# Reshaping a nanobody against an HTH CENPB-type domain

The surface this nanobody covered was mostly helical. One stretch offered a glutamate, a glycine and a tryptophan, while a second carried an arginine and a phenylalanine and ran into a short loop. The target was an HTH CENPB-type domain-containing protein from Pleosporales, and the sequence may represent just one domain of it.

Target sequence: MGAEYIAGYNRIPLSEAVRIAQNSESGVDHRLATFLESKLGEVWSKLQTQPNYILPPDEFALINYYRSRFGNNEIITKAIKRFWDNHRGSR

Starting nanobody: EVQLLESGGGEVQPGGSLRLSCAASGFTVSDYWMSWYRQAPGKQREWVSTIFLEGVTTYAESVKGRFTISRDNAKNTLYLQMSSLRAEDTAVYYCARDGVARDPRLSSGEIVWGQGTLVTVKP

Computed backbone of the complex, before any changes:
């Protein structure tokens, strides 16, 4: 359970990988950083090509982890707004 | 001064190949997300490809499998290898430093653009 969790990031939920990265005291190791970038690449492609794409919660967590690095990037800002607009309207 | 200088554009027949280069100065290419965009006549600029800090690459669906983004850190240069070119790939191609940096304090969200290089794929 725990060893599988840490040894292979592709074996755990994306939200869990983000949480590990958020809680890293000494910085994010290379394997975790590469895994997160791979997942970010998938999300980035969707955001760039699908103007109304709604981030699911785990992809939102990933985007939010990188949020301070985006500054005022318009695509990201709009995606975050769409997420919250949909979340408040979703039941 | 931050500069991006594209080269390698030109005329090519359908199915042909070209390699675009983007020489960067004033910053280190591996310290930022680096991208290619393109703009066809009368259309909005569209995203083509990005290479991230750890070297992960991603592509617009329309170019996936035909285009490859890469960088050469020793030459501080970004590349776009284009193959199986089609008429719809005709555009001015722009190198871009996306506003996401390895050092979060340098990340502004502001994109720095090159001047562009024209790729024409004959009908």
């Amino acid at each position: 359970m725990g060893a599988e969790y840490i040894a292979g990031y592709n074996r755990i939920p994306l939200s869990e990988a983000v949480r590990i990265a958020q809680n890293s005291e000494s910085g994010v190791d290379h394997r975790l950083a590469t895994f997160l970038e791979s997942k970010l690449g998938e999300v980035w492609s969707k955001l760039q090509t699908q103007p109304n794409y709604i981030l699911p919660p785990d992809e939102f967590a990933l985007i939010n982890y990188y949020r301070s690095r985006f500054g005022n990037n318009e695509i990201i800002t709009k995606a975050i707004k769409r997420f919250w607009d949909n979340h408040r309207g979703s039941r | 001064e931050v500069q991006l200088l594209e080269s390698g554009g030109g005329e090519v027949q359908p199915g042909g190949s070209l390699r675009l280069s983007c020489a960067a100065s004033g910053f280190t290419v591996s310290d930022y997300w680096m991208s290619w965009y393109r703009q066809a006549p009368g259309k909005q600029r569209e995203w083509v490809s990005t290479i991230f800090l750890e070297g992960v690459t991603t592509y617009a669906e329309s170019v996936k499998g035909r285009f490859t983004i890469s960088r050469d850190n020793a030459k501080n240069t970004l590349y776009l290898q284009m193959s199986s070119l089609r008429a719809e790939d005709t555009a001015v191609y722009y190198c871009a430093r996306d506003g996401v940096a390895r050092d979060p304090r340098l990340s502004s969200g502001e994109i720095v653009w090159g001047q562009g290089t024209l790729v024409t794929v004959k009908p």

All structures and binding changes here were computed, not measured. Residues are numbered sequentially along each chain, without an antibody numbering scheme. Every substitution was made in the binder, on the best design so far, either in its binding loops (CDR1, CDR2 and CDR3) or, by the same numbering, at their edges.

## 1. T to W at position 50

With T to W at position 50, the target was predicted to be held about equally tightly. This CDR2 threonine had hydrogen bonded to target W44. Tryptophan instead lay against target W44 and F70, but binder W33 and F52 lost contact with that W44, and binder W47 with target S45. Gains and losses may have cancelled, and threonine stayed.

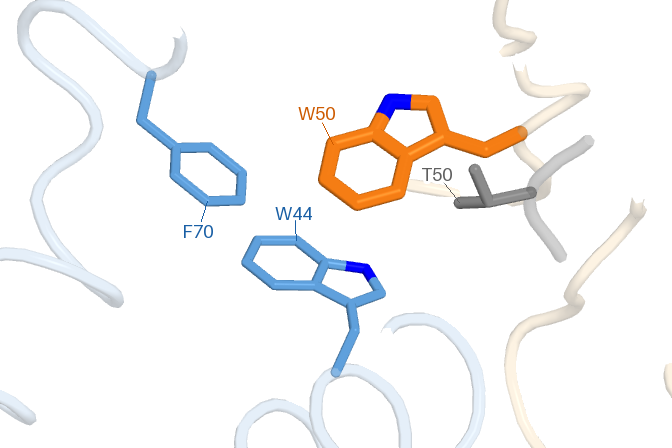
T to W at position 50 beside target W44 and F70, with the old side chain gray, the new one orange and target residues blue. Only one of the repeated predictions is pictured each time, with dashes for its possible hydrogen bonds; some don't hold up in repeat predictions, and the text doesn't count them.

## 2. V to N at position 56

In terms of predicted binding, V to N at position 56 was a step backward. The CDR2 valine had nestled against target T34, E37 and S38, whereas the asparagine design could not be placed reliably. A polar amide may be a poor replacement for compact, nonpolar packing on this helix.

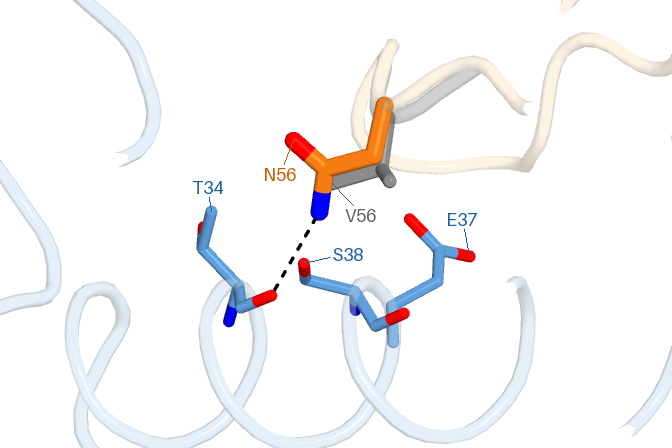
V to N at position 56, with target T34, E37 and S38.

## 3. S to G at position 108

The expected effect of S to G at position 108 on affinity was essentially none. Both residues only grazed the target around F70 and G71, so this CDR3 side chain probably contributed little. Elsewhere, binder F52 gained contact with target L40, and binder P104 lost it with target R69. The starting design remained the best so far.

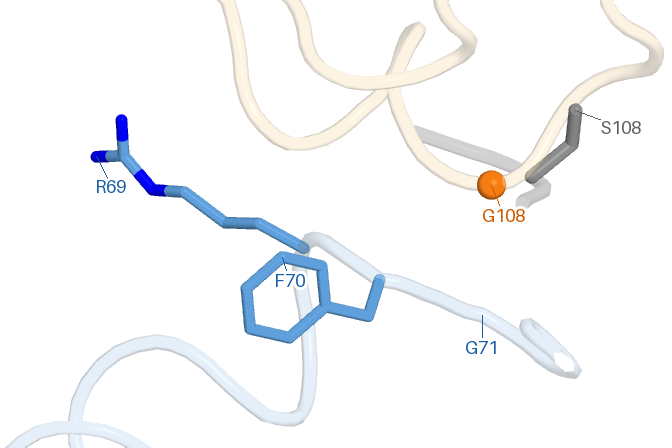
S to G at position 108, with target R69, F70 and G71.

## 4. T to N at position 58

T to N at position 58 was modelled as a probable impairment. The CDR2 threonine had rested on target G41 and hydrogen bonded to its backbone, while asparagine gave no dependable complex. Glycine leaves a helix backbone exposed, and threonine may have had the right reach to use that opening.

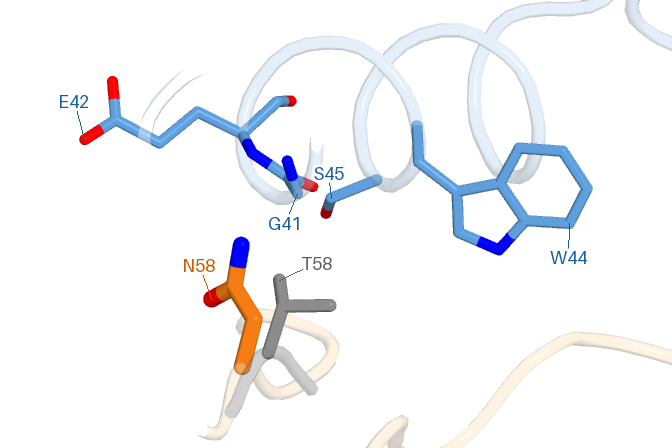
T to N at position 58, with target G41, E42, W44 and S45.

## 5. L to E at position 53 and G to V at position 109

With L to E at position 53 and G to V at position 109, the target was predicted to be held more tightly. In CDR2, glutamate gave up leucine's backbone hydrogen bond to target E37 and formed a salt bridge with target R69, despite sitting near E37's like charge. In CDR3, valine leaned on target N72, which glycine had only skimmed.

Binder F52 and P104 also gained contact with target L40 and S68 respectively, while binder S107 stopped packing against target R69. This design alone could not divide the credit, and both substitutions were carried forward.

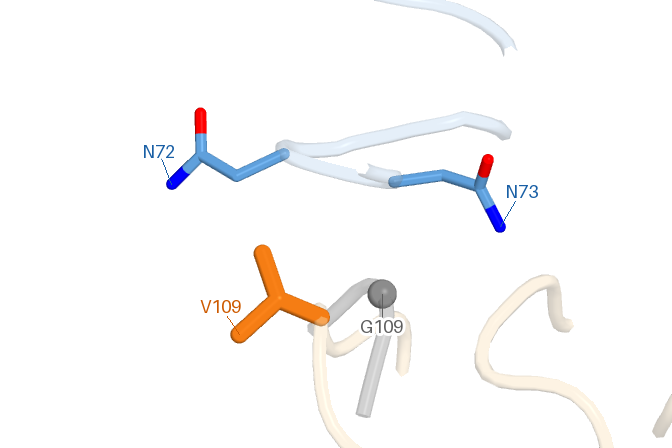
G to V at position 109, with target N72 and N73 and the old binder laid onto the new pose.

## 6. A to V at position 101

For computed binding, A to V at position 101 was a step back from the best design so far. The CDR3 alanine's backbone had hydrogen bonded to target R69. Valine hardly reached that residue, and binder P104 lost its contact with target S68. The branched side chain may have nudged the loop out of place.

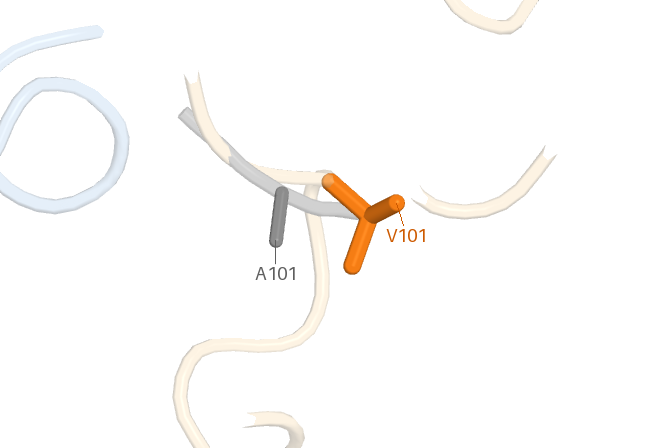
A to V at position 101, with the old binder laid onto the new pose and no target residue near enough to draw.

## 7. V to S at position 56

The predicted effect of V to S at position 56 on affinity was strongly detrimental. Valine had fitted against target T34, E37 and S38, but serine left the binder's placement uncertain. Together with the asparagine result, this suggested a need for nonpolar bulk here.

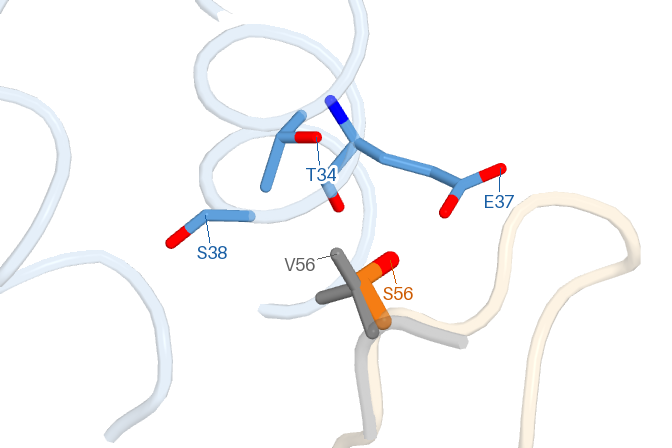
V to S at position 56, laid onto the earlier pose beside target T34, E37 and S38.

## 8. F to S at position 52

F to S at position 52 was computed to be a probable impairment, and a large one. The CDR2 ring had covered target E37, L40, G41 and W44. No trustworthy arrangement emerged with serine, which is presumably too small and polar to fill the space over the target's glycine.

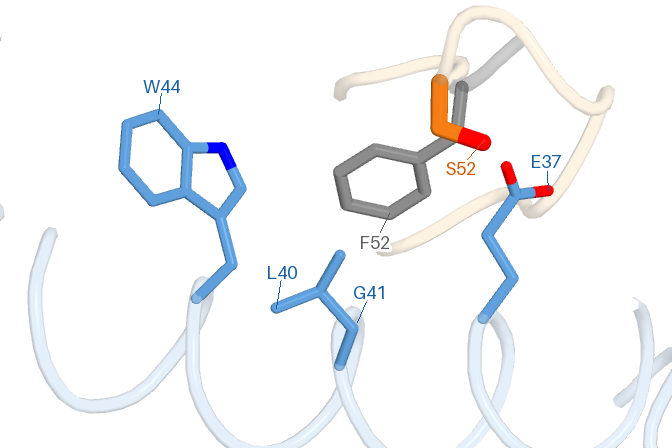
F to S at position 52, laid onto the earlier pose beside target E37, L40, G41 and W44.

## 9. W to L at position 33 and T to Q at position 58

With W to L at position 33 and T to Q at position 58, the predicted hold on the target was far weaker. The CDR1 tryptophan had touched target L40, W44 and F70, and the threonine had bonded to the backbone of target G41. The new complex was too uncertain to interpret, and neither substitution could be blamed alone.

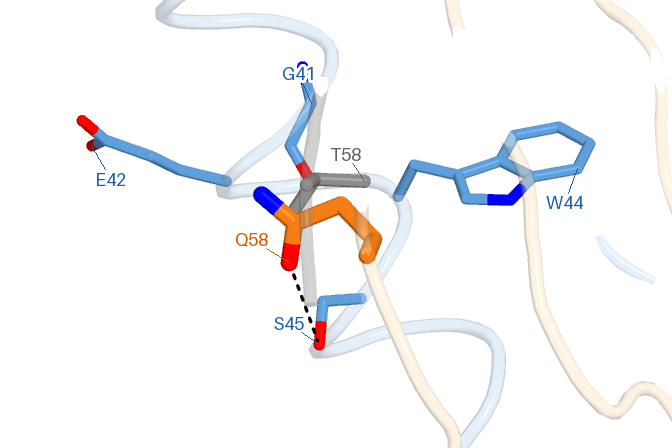
T to Q at position 58, with target G41, E42, W44 and S45.

## 10. T to W at position 50, on a different background

In terms of modelled binding, T to W at position 50 was now a large step backward. Threonine had both packed against and hydrogen bonded to target W44, and tryptophan produced no reliable fit. The same substitution had been neutral before binder E53 and V109 arrived. The contacts did not clearly explain the difference.

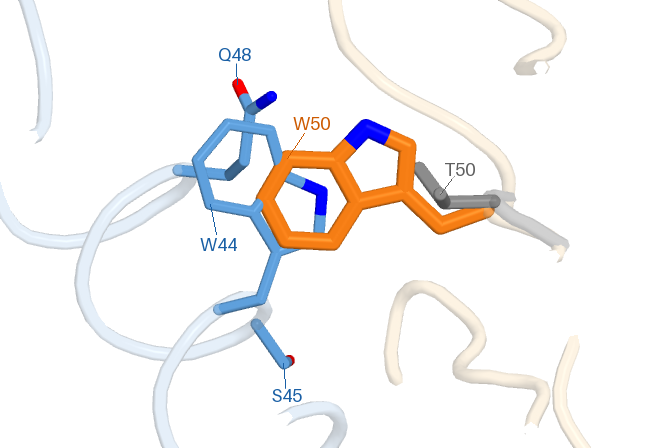
T to W at position 50, laid onto the earlier pose beside target W44, S45 and Q48.

## 11. W to P at position 33 and F to S at position 52

The expected effect of W to P at position 33 with F to S at position 52 was severely detrimental to affinity. Both rings had lain against target L40 and W44, and without them the binder had no convincing placement. Serine at 52 had been very costly alone, so proline's share was unknown.

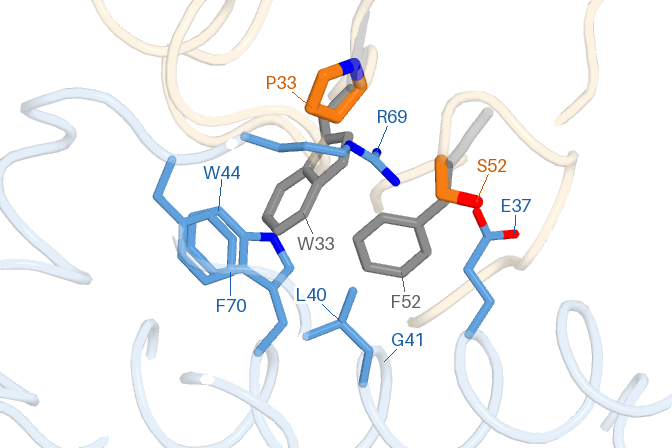
W to P at position 33 and F to S at position 52, laid onto the earlier pose beside target E37, L40, G41, W44, R69 and F70.

## 12. E to R at position 54

E to R at position 54 was modelled as a probable improvement. Arginine kept this CDR2 position's hydrogen bond to target H30, its packing against target A33 and E37, and its backbone bond to that E37. It added a hydrogen bond to target T34, which binder V56 no longer touched, and binder G55 gained a backbone bond to target E37.

The longer reach and a positive charge near the target's glutamate plausibly both helped. Arginine was carried forward.

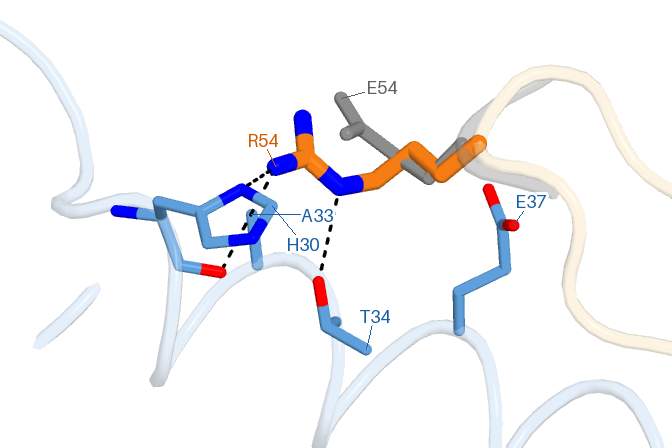
E to R at position 54, with target H30, A33, T34 and E37.

## 13. W to T at position 33

With W to T at position 33, the target was expected to be held about as tightly as before. Tryptophan had contacted target L40, W44 and F70, while threonine made no lasting contact. The contacts did not explain this tolerance, and the ring apparently mattered less than its size suggested. Tryptophan stayed.

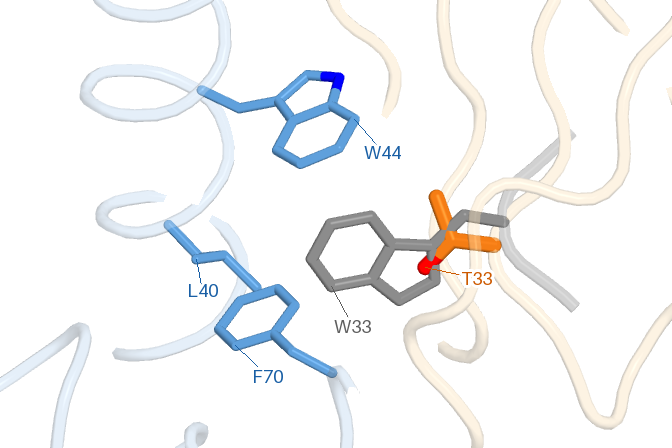
W to T at position 33, with target L40, W44 and F70.

## 14. V to G at position 109

For predicted binding, V to G at position 109 was an improvement over the best design so far. Restoring glycine traded valine's packing against target N72 for glancing contact with target F70 through N73. That did not account for the gain, though glycine's flexibility may have suited CDR3. The reversal was kept, and it suggested that binder E53 had driven the gain in design 5.

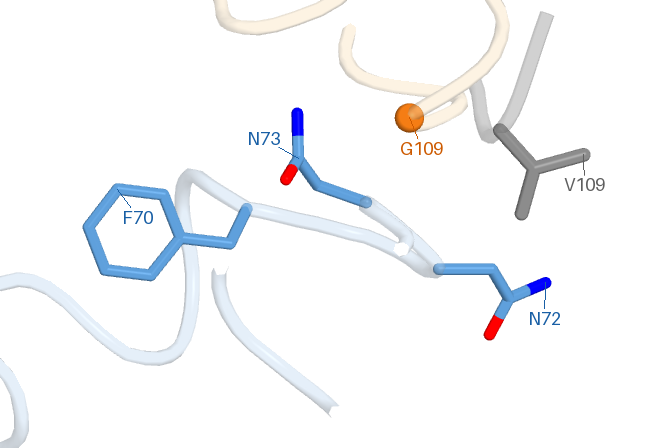
V to G at position 109, with target F70, N72 and N73.

## 15. T to V at position 50

The computed effect of T to V at position 50 on affinity was detrimental. Valine resembles threonine in shape but lacks its hydroxyl, and it lost the hydrogen bond and most contact with target W44. Binder G55 and T58 also lost their bonds to target E37 and G41 respectively. A small hydrogen-bonding side chain seemed to suit this spot.

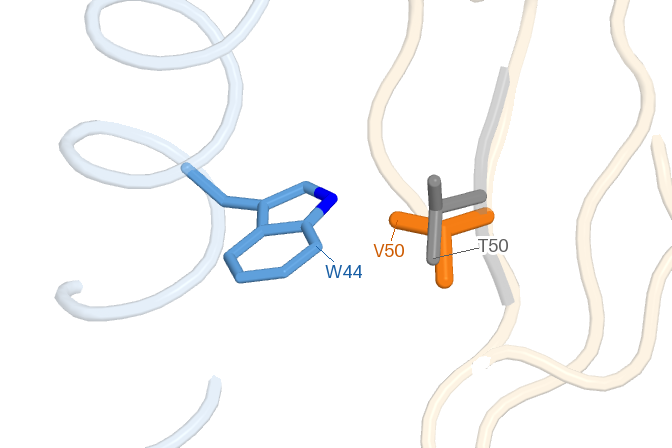
T to V at position 50, with target W44.

## 16. R to V at position 54 and R to Y at position 102

R to V at position 54 with R to Y at position 102 was modelled as a probable major impairment. Valine kept the contacts with target A33 and E37 but lost the hydrogen bonds to target H30 and T34. In CDR3, tyrosine lost arginine's backbone bond to target R69.

The binder also lost the bonds from G55 to target E37 and from S107 to target R69, along with P104's packing against target S68. New contacts with target T34, E37 and Y66 evidently did not compensate. Either substitution, or both, could have been responsible.

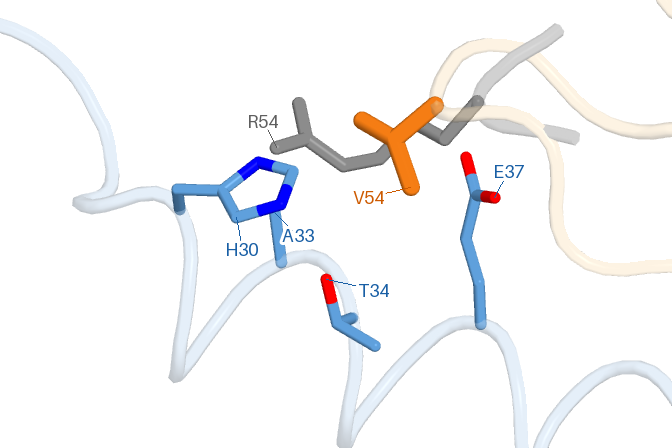
R to V at position 54, with target H30, A33, T34 and E37.

## 17. S to F at position 108

With S to F at position 108, the target was predicted to be held more weakly. By now, serine shared a backbone-to-backbone hydrogen bond with target N72. Phenylalanine exchanged this for packing against target F70, and binder R102 lost its backbone bond to target R69. Since glycine had been tolerated earlier, bulk was the likely problem.

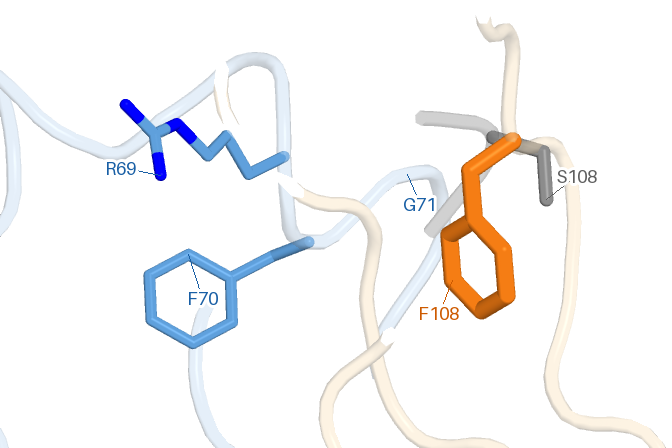
S to F at position 108, with target R69, F70 and G71 and the old binder laid onto the new pose.

## 18. E to A at position 53

In terms of expected binding, E to A at position 53 was a step backward. Alanine removed the like charge near target E37, but also the salt bridge to target R69, and binder R54 lost its bond to target T34. The bridge appeared to be worth more than the repulsion cost.

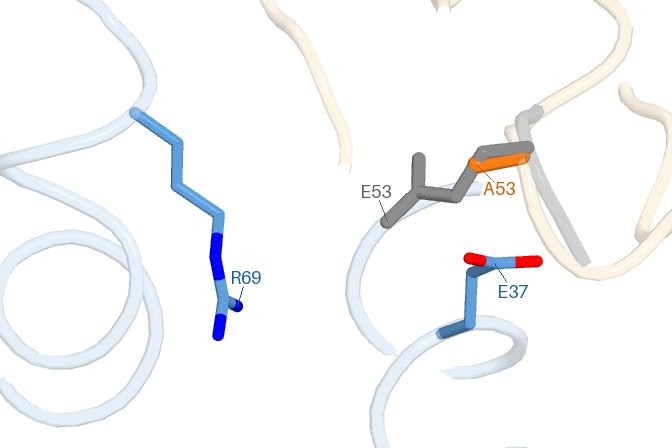
E to A at position 53, with target E37 and R69.

## The best design and what this target wants

Design 14 was the best overall, with a confidently modelled interface and far better predicted binding than the start. It differed only by L to E at position 53 and E to R at position 54.

Final nanobody: EVQLLESGGGEVQPGGSLRLSCAASGFTVSDYWMSWYRQAPGKQREWVSTIFERGVTTYAESVKGRFTISRDNAKNTLYLQMSSLRAEDTAVYYCARDGVARDPRLSSGEIVWGQGTLVTVKP

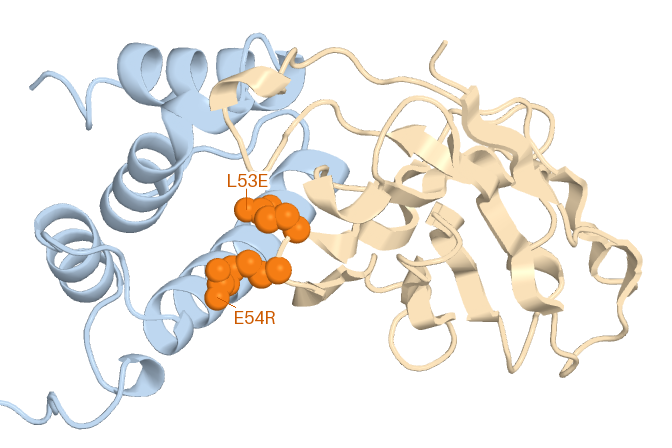
The whole final complex, with the target pale blue, the binder pale orange and the side chains that differ from the start as orange spheres.

The predictions favored an interface carried by CDR2. For packing, they preferred an aromatic F52 over target G41 and W44, and a nonpolar V56 against target E37 and S38. For hydrogen bonds, they preferred threonines at binder positions 50 and 58, reaching target W44 and the backbone of target G41. For charge, they favored glutamate at 53 facing target R69, and arginine at 54 reaching target H30 and T34.

Around that core, the binder's framework Y37 and W47 met target Q48 but were never varied, and binder W33 could give way to threonine. CDR3 lay along target S68 through N72 and fared best with small residues at 101, 108 and 109. The predictions argued against adding bulk at those positions, putting polar residues at 52 or 56, replacing either threonine, or giving up the salt bridge at 53.